Side-chain swaps in a minibinder for an Amycolatopsis anti-sigma factor antagonist

The binder covers a mostly helical surface of an anti-sigma factor antagonist from Amycolatopsis, where exposed hydrophobic side chains lie among charged ones and loops form the edges. All structures and binding outcomes here come from computer prediction, and none has been measured in an assay.

Target sequence: MYAQIEPIGGYSVATALSSSSASLNVSLSRPAQGAIVVHVAGEVDAATAPDLAAALGPIWSSRPARVVLDLSGVSFLGTAGLSELLFAAERAELEQVTLRLVGPHCVRRALRAAGLTDRLPLSADLGEALER

Starting binder, 93 residues: SREERRERYERRRRRRRRFFAALSEFERELYEVETEEEIEEIAERIVAAEPDNPEARFLARLMRRFAREEEGSVREKVDSFMRWFFRLLMRRA

Predicted structure:
């Protein structure tokens, strides 16, 4: 898993670990005028959070009325991912974009552990996120 | 101005990313620990990975404090540590 004494930089290692490295997939859909859904799947950690941020960047510049971050496919959300979600919320406010989040249990747990359930509330499902 | 706020936002984001060096592997492991001893073992490995980094030593000391002094289940101790750690990161950003 890890246990190497190498510079901290994002992985491990040894076997199994070591194995497989985590990956992140981000895709977009536009279910209605002015709304963009960002579908995120995989693991959001220090190695992949920059990829999420890069995928979101052009979206903020286009200033849609609403963005839904659909995190339903996320299997792990670490502190780097939580930080990017907070920055996304700040950027949405700056650009006057309504931001909504949908996420599975692991995301809900991470938000609760970090004390962020009020700052980054999760919609119950994609339908609610698109309407409210 | 909005441009000034955007520049501050980007600088904070870059600094925070630099802070997130190899913690990702340790964070995953923290979510899977079953005993307080495992939390302390992770803390030791964090220091061993960067022995001259005072932030690594501080983080490890904090993890050990939560393992030894916080009440509750191992899961609750990890959750308390992650909450404190994240708030610390937000202040430094």
């Amino acid at each position: 898993m890890y246990a190497q004494i190498e510079p901290i930089g994002g992985y491990s290692v040894a076997t199994a670990l070591s194995s497989s490295s985590a990956s992140l997939n981000v895709s977009l859909s536009r279910p209605a005028q002015g709304a963009i859904v960002v579908h995120v799947a995989g693991e959001v950690d220090a190695a992949t959070a920059p990829d999420l941020a890069a995928a979101l960047g052009p979206i903020w510049s286009s200033r849609p009325a609403r963005v839904v971050l659909d995190l339903s496919g996320v299997s792990f959300l670490g502190t780097a991912g939580l930080s990017e979600l907070l920055f996304a919320a700040e950027r949405a406010e700056l650009e006057q974009v309504t931001l909504r989040l949908v996420g599975p249990h692991c995301v809900r747990r991470a938000l609760r552990a970090a004390g962020l359930t009020d700052r980054l509330p999760l919609s119950a499902d994609l339908g609610e996120a698109l309407e409210r | 101005s909005r441009e000034e706020r955007r520049e501050r936002y980007e600088r904070r984001r870059r600094r925070r990313r630099r802070f997130f060096a190899a913690l990702s592997e340790f964070e995953r492991e923290l979510y899977e620990v079953e005993t307080e001893e495992e939390i302390e073992e992770i803390a030791e490995r964090i220091v061993a990975a960067e022995p001259d980094n005072p932030e690594a030593r501080f983080l490890a000391r904090l993890m050990r404090r939560f393992a030894r002094e916080e009440e509750g289940s191992v899961r609750e101790k990890v959750d308390s540590f992650m909450r404190w750690f994240f708030r610390l990161l937000m202040r430094r950003a």

At the start, the binder's arginine-rich helix 1 runs across the target's E84, F87, E90, R91 and L94. Helix 2 meets the target loop around F76 and G78, and helix 5 sets F86 against the target's L82, L86 and A114. Each trial makes one or more swaps in the current lead, the best design so far, and is compared with it. Swaps always refer to binder residues.

Consider R13W, L23I and F26I, the swaps of trial 1. Relative to the starting design, predicted affinity is lowered. R13 on helix 1 lies against the target's E84 and F87, and tryptophan removes a positive charge beside that glutamate while adding bulk. L23 and F26 have no steady target contact. The variant cannot be placed on the target with confidence, so the cause is uncertain.

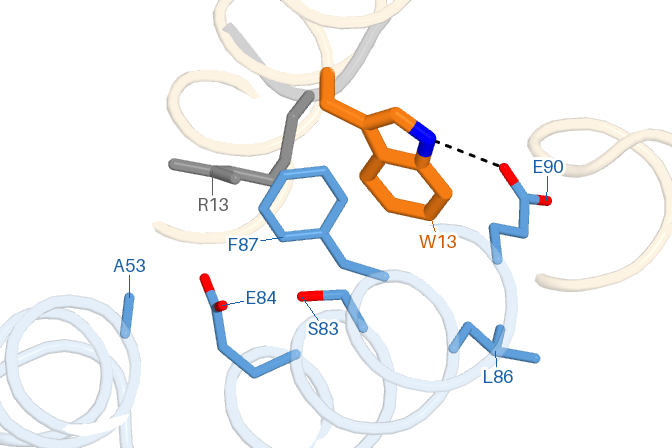
R13W near the target's E84 and F87, with the old side chain gray, the new one orange and target residues blue. Here and below, any dashes link polar atoms that lie close in one sampled model; the text counts only contacts that most of the models share.

Adding E27K and R75H in trial 2 should make binding weaker. E27 on helix 2 hydrogen bonds to the backbone and side chain of the target's T79, and lysine cannot accept hydrogen bonds as a carboxylate does. That may outweigh any relief from removing R75, which sits against the like-charged target R109. No reliable pose emerges to confirm this.

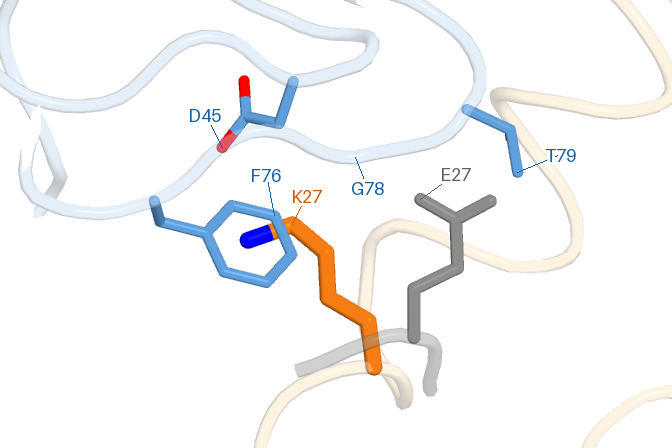
E27K, laid onto the earlier pose, with the target's F76, G78 and T79.

In trial 3, the predicted effect of R6L and M82A is improved target engagement. R6 on helix 1 pairs with the target's E95 but also sits near the positive R91. Leucine gives up the salt bridge, removes the repulsion and packs against R91, a plausible source of the gain. Position 82 only grazes target T79 before and after. The pose shifts, bringing binder Y9 onto target L94 and taking binder Y31 and R75 off target R109. Both swaps enter the current lead.

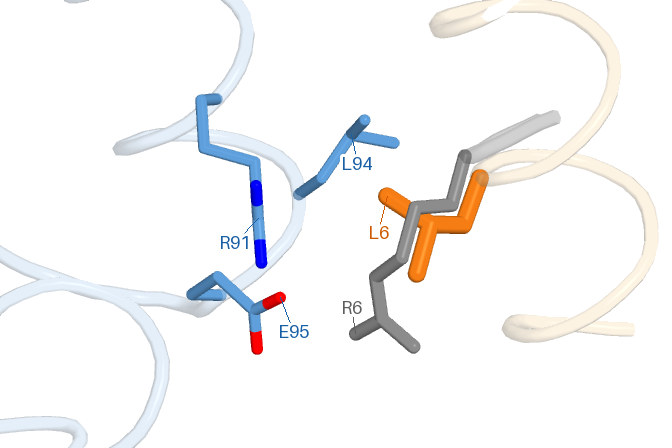
R6L beside the target's R91, L94 and E95.

The R12H, E25L variant of trial 4 has decreased predicted affinity and no dependable pose. R12 rests on the target's F87 and forms a salt bridge with E90, which a shorter, mostly neutral histidine is unlikely to preserve. E25 on helix 2 has no steady target contact in the current lead.

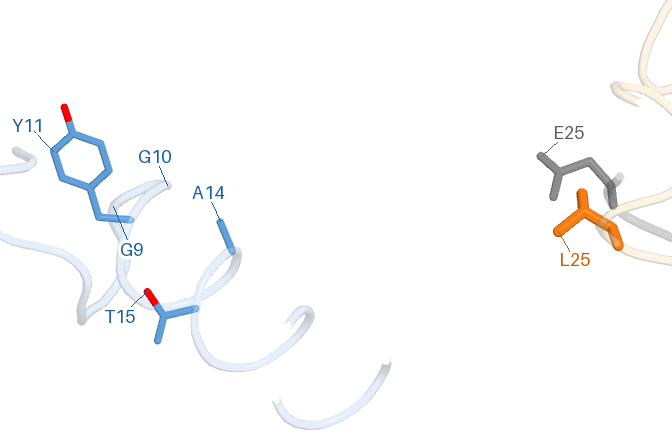
E25L with the target's G10, Y11 and A14.

Trial 5 considers L6T, R12M and R16M, and modelled affinity is lowered. Threonine offers target R91 less hydrophobic surface than leucine. The methionines could still cover target F87, as both arginines do, but M12 cannot pair with target E90. With the binding position unresolved, these effects cannot be separated.

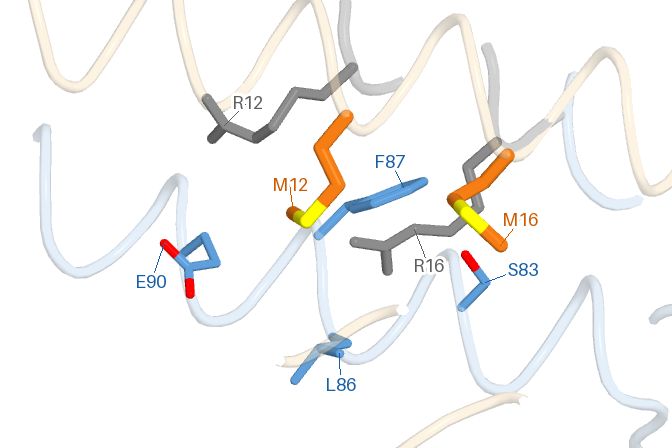
R12M and R16M near the target's F87 and E90.

Adding A60R in trial 6 should weaken binding. Neither alanine nor arginine at this helix 4 position makes steady contact with the target, so the contacts do not explain the result.

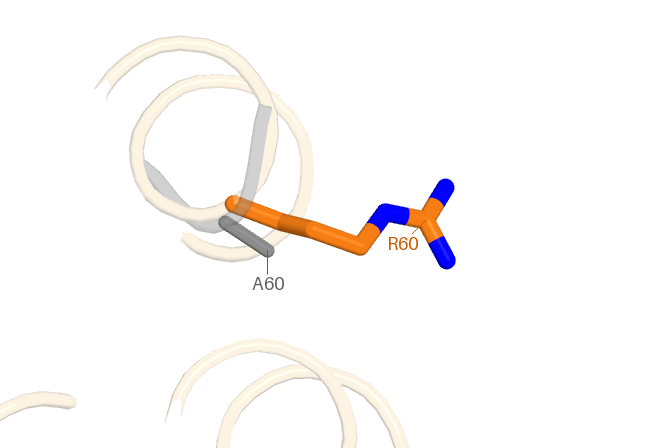
A60R, with the old binder laid onto the new pose and no target residue close enough to draw.

With R2I, L6F and F26Y in trial 7, predicted engagement is greatly reduced, and no convincing pose remains. R2 lies near the like-charged target R63, but in the current lead it also forms a salt bridge with target E95, which isoleucine cannot keep. Phenylalanine may be too bulky where L6 meets target R91. F26Y adds a hydroxyl at a position without steady target contact.

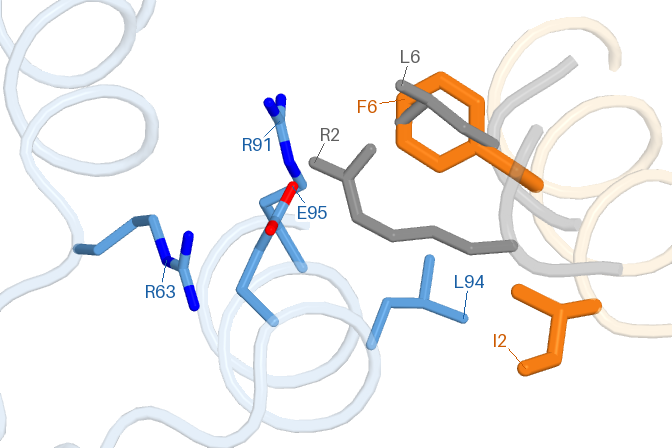
R2I and L6F with the target's R63, R91, L94 and E95.

For the L6I, E25D variant of trial 8, computed affinity decreases and the pose is uncertain. Isoleucine branches closer to the backbone than leucine and suits a helix less well, which could disturb the packing on target R91. E25D shortens a side chain with no steady target contact. Leucine may fit position 6 particularly well, though every alternative comes with other swaps.

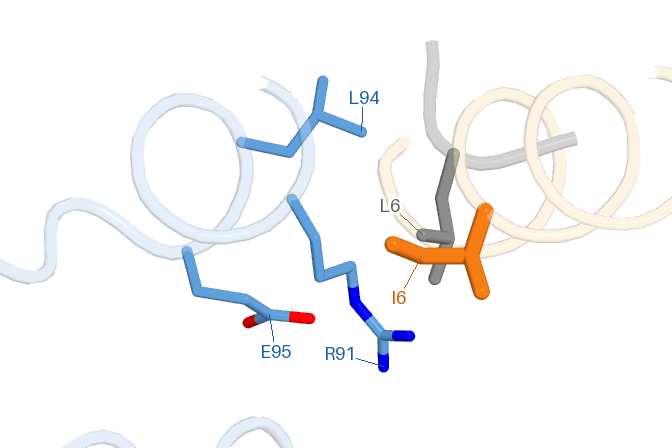
L6I next to the target's R91, L94 and E95.

Trial 9 makes the single swap R13F, and predicted affinity is sharply lowered. R13 packs against the target's F87, with E84 nearby. A ring might seem a natural partner for F87, yet the variant has no trustworthy pose. Together with the tryptophan of trial 1, this suggests that the position needs a flexible, positive side chain.

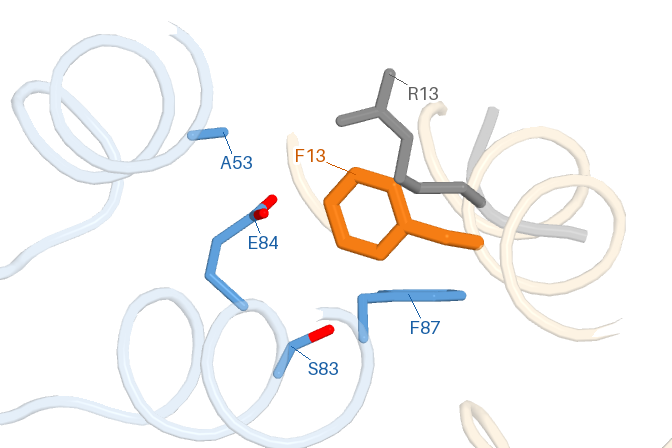
R13F, laid onto the earlier pose, near the target's E84 and F87.

Introducing R45M in trial 10 should make binding weaker. R45 on helix 3 has no steady target contact, and the variant's placement is unreliable, so the interface offers no explanation. The arginine may help stabilize its own glutamate-rich helix.

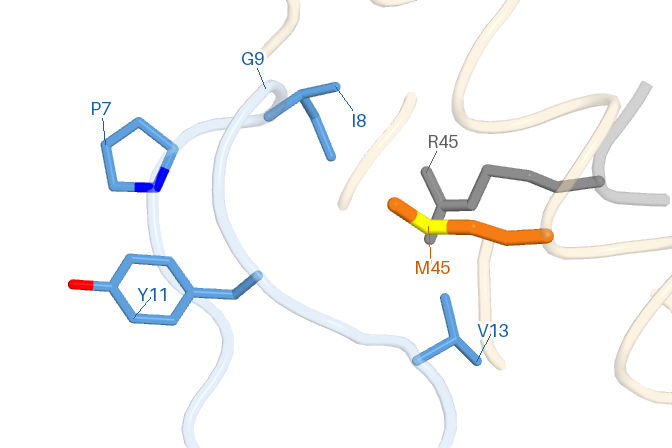
R45M with the target's P7, I8 and Y11.

In trial 11, F20Y and F26Y reduce predicted engagement and leave the pose in doubt. F20 on helix 1 lies against the target's T79, A80 and S83, where there may be no room for an added hydroxyl. F26Y, also present in trial 7, could instead disturb the binder's own packing.

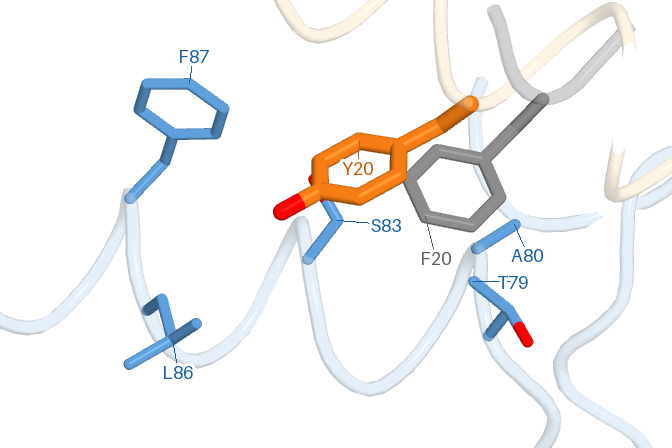
F20Y beside the target's T79, A80 and S83.

The expected affinity of the E27G, Y31F variant in trial 12 decreases, without a well-defined pose. In the current lead, E27 hydrogen bonds to the target backbone at A46, T79 and A80 and to the T79 hydroxyl. Glycine removes the carboxylate and tends to loosen a helix. That seems more disruptive than Y31F, which retains a ring for packing on target F76.

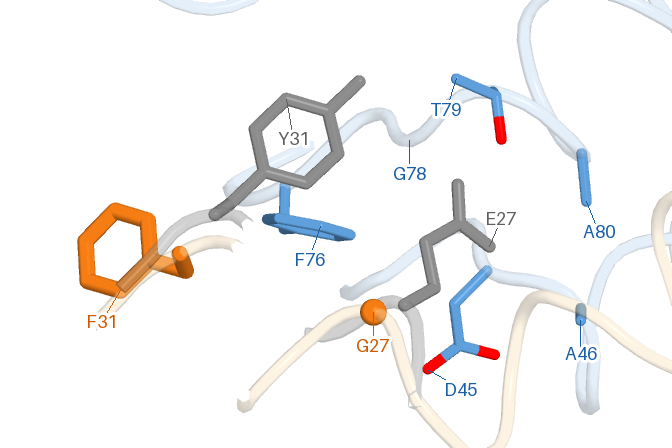
E27G and Y31F, laid onto the earlier pose, with the target's A46, F76, T79 and A80.

Consider Y9I and F20T in trial 13. Predicted affinity is raised, although both positions lose contacts. Y9 hydrogen bonds to the backbone of target F87 and packs on F87, E90, R91 and L94, whereas isoleucine keeps only the packing on F87 and E90. T20 just brushes target T79 and A80.

The smaller side chains may let helix 1 settle differently. As the pose shifts, binder R2 and L6 reach target L94, and binder R13 reaches target E84. Binder E10 loses a salt bridge to target R91, and binder R83 a hydrogen bond to the backbone of target A113. Both swaps are carried forward, with their separate contributions unknown.

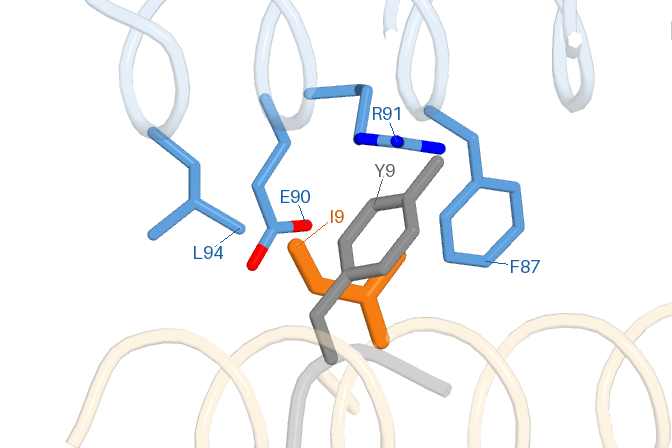
Y9I with the target's F87, E90, R91 and L94.

Adding R13K, R16K and E27R in trial 14 should make binding much weaker. The lysines keep their charge but lack arginine's flat guanidinium group, which can lie against target F87 and, at position 13, now pairs with target E84. E27R reverses the charge of the residue that hydrogen bonds to target T79, as in trial 2. No credible pose shows which change matters most.

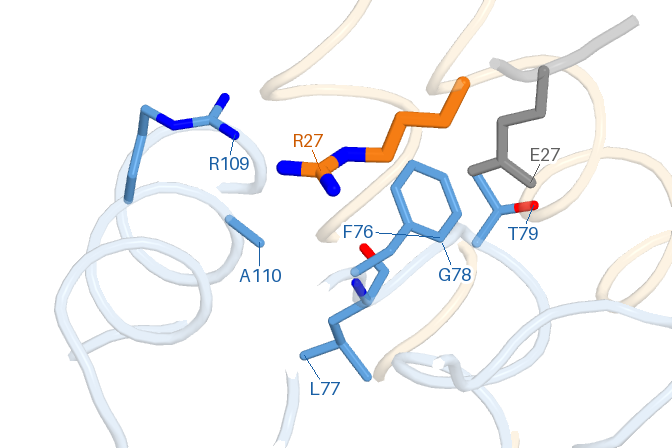
E27R, laid onto the earlier pose, near the target's F76, G78, T79 and R109.

In trial 15, R16F alone improves predicted engagement. Both side chains pack on the target's F87, but phenylalanine offers a nonpolar ring and removes a charge from a crowded run of arginines. The pose shifts so that binder T20 packs on target T79, and binder L89 on target S83 and L86. Unlike R13, R16 has no salt bridge to the target, which may explain why a ring suits this position. The swap joins the current lead.

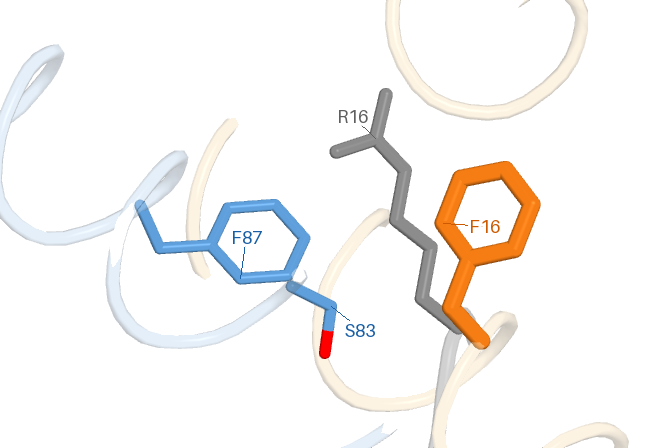
R16F beside the target's S83 and F87.

Predicted affinity decreases for the R28L, F86W variant of trial 16. R28 on helix 2 forms a salt bridge with the target's E43 and packs on F76, and leucine keeps neither contact. W86 touches the same target residues as F86, though its bulk may displace neighbors. Binder T20 and L23 come off target T79 and binder E27 off target G78, while binder I9 gains target L94.

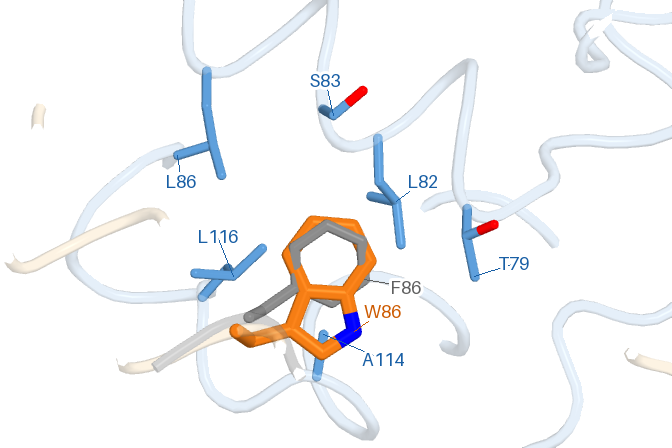
F86W among the target's T79, L82, S83, L86, A114 and L116.

Trial 17 pairs F16Y with E25Q, and modelled affinity is lowered. Tyrosine still packs on target F87, position 25 remains without a steady contact, and binder S24 gains packing on target A46. These contacts do not account for the decline, though the added hydroxyl or the lost charge could carry a cost.

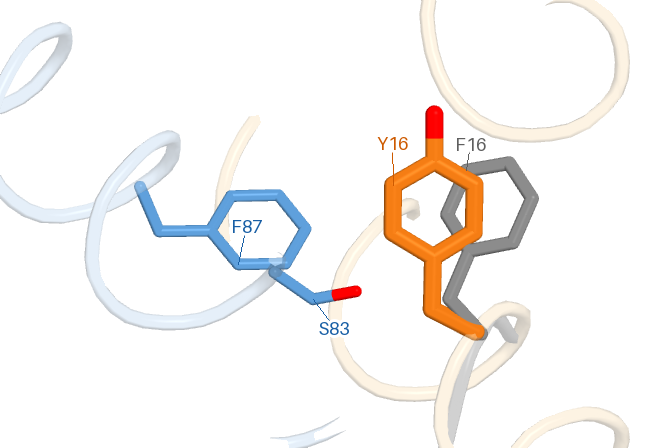
F16Y with the target's S83 and F87.

Adding S24G, A82K and R87A in trial 18 should make binding tighter. On helix 5, A82 has no steady target contact, whereas the longer lysine packs against target T79. Binder L23 loses its contact with that threonine. G24, in a loop, gives up serine's light touch on target A46, and position 87 has no steady contact either way. The lysine is a plausible contributor, but it is not tested alone. All three swaps are kept.

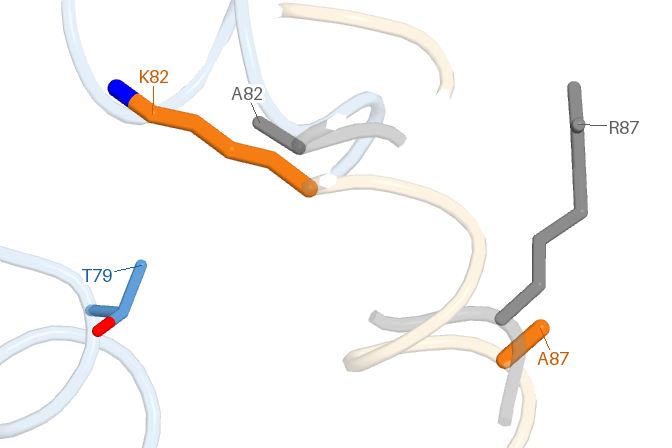
A82K and R87A with the target's T79.

This design is the best overall, with far better predicted binding than the start and a confidently modelled interface. It carries R6L, Y9I, R16F, F20T, S24G, M82K (by way of alanine) and R87A.

Final binder: SREERLERIERRRRRFRRFTAALGEFERELYEVETEEEIEEIAERIVAAEPDNPEARFLARLMRRFAREEEGSVREKVDSFKRWFFALLMRRA

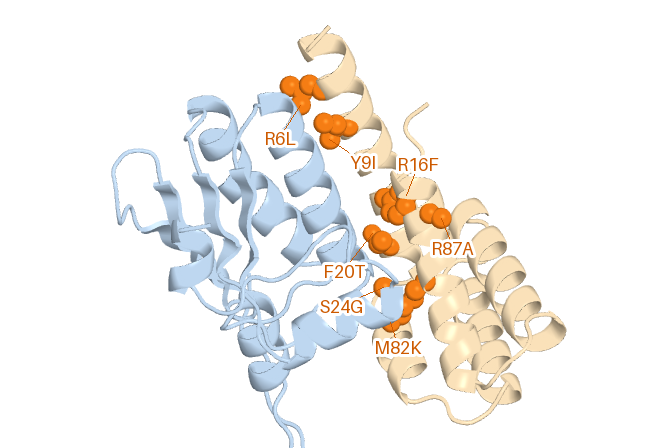
The final complex, with the target pale blue, the binder pale orange and side chains that differ from the start as orange spheres.

On this target, the predictions favor a helix that combines compact hydrophobic side chains with well-placed arginines. Binder L6 covers target R91 and L94, and I9 covers target F87 and E90. Binder R2, R12, and the pair R13 and R17 meet the target's E95, E90 and E84, respectively. Phenylalanine is favored at position 16, where it finally rests on target S83, and a small threonine fits at position 20.

Around target T79, the predictions favor the hydrogen-bonding carboxylate of binder E27, with K82 packing nearby. Binder R28 pairs with target E43 and D45, and binder F86 occupies the hydrophobic patch at target L82, L86 and A114.

They most clearly disfavor an aromatic ring at position 13. Designs that replace E27, remove the charge of R2, R12 or R28, or enlarge F86 also fare worse, although those swaps always come with others. Positions without steady contacts need care too, since R45M and A60R each weaken predicted binding on their own.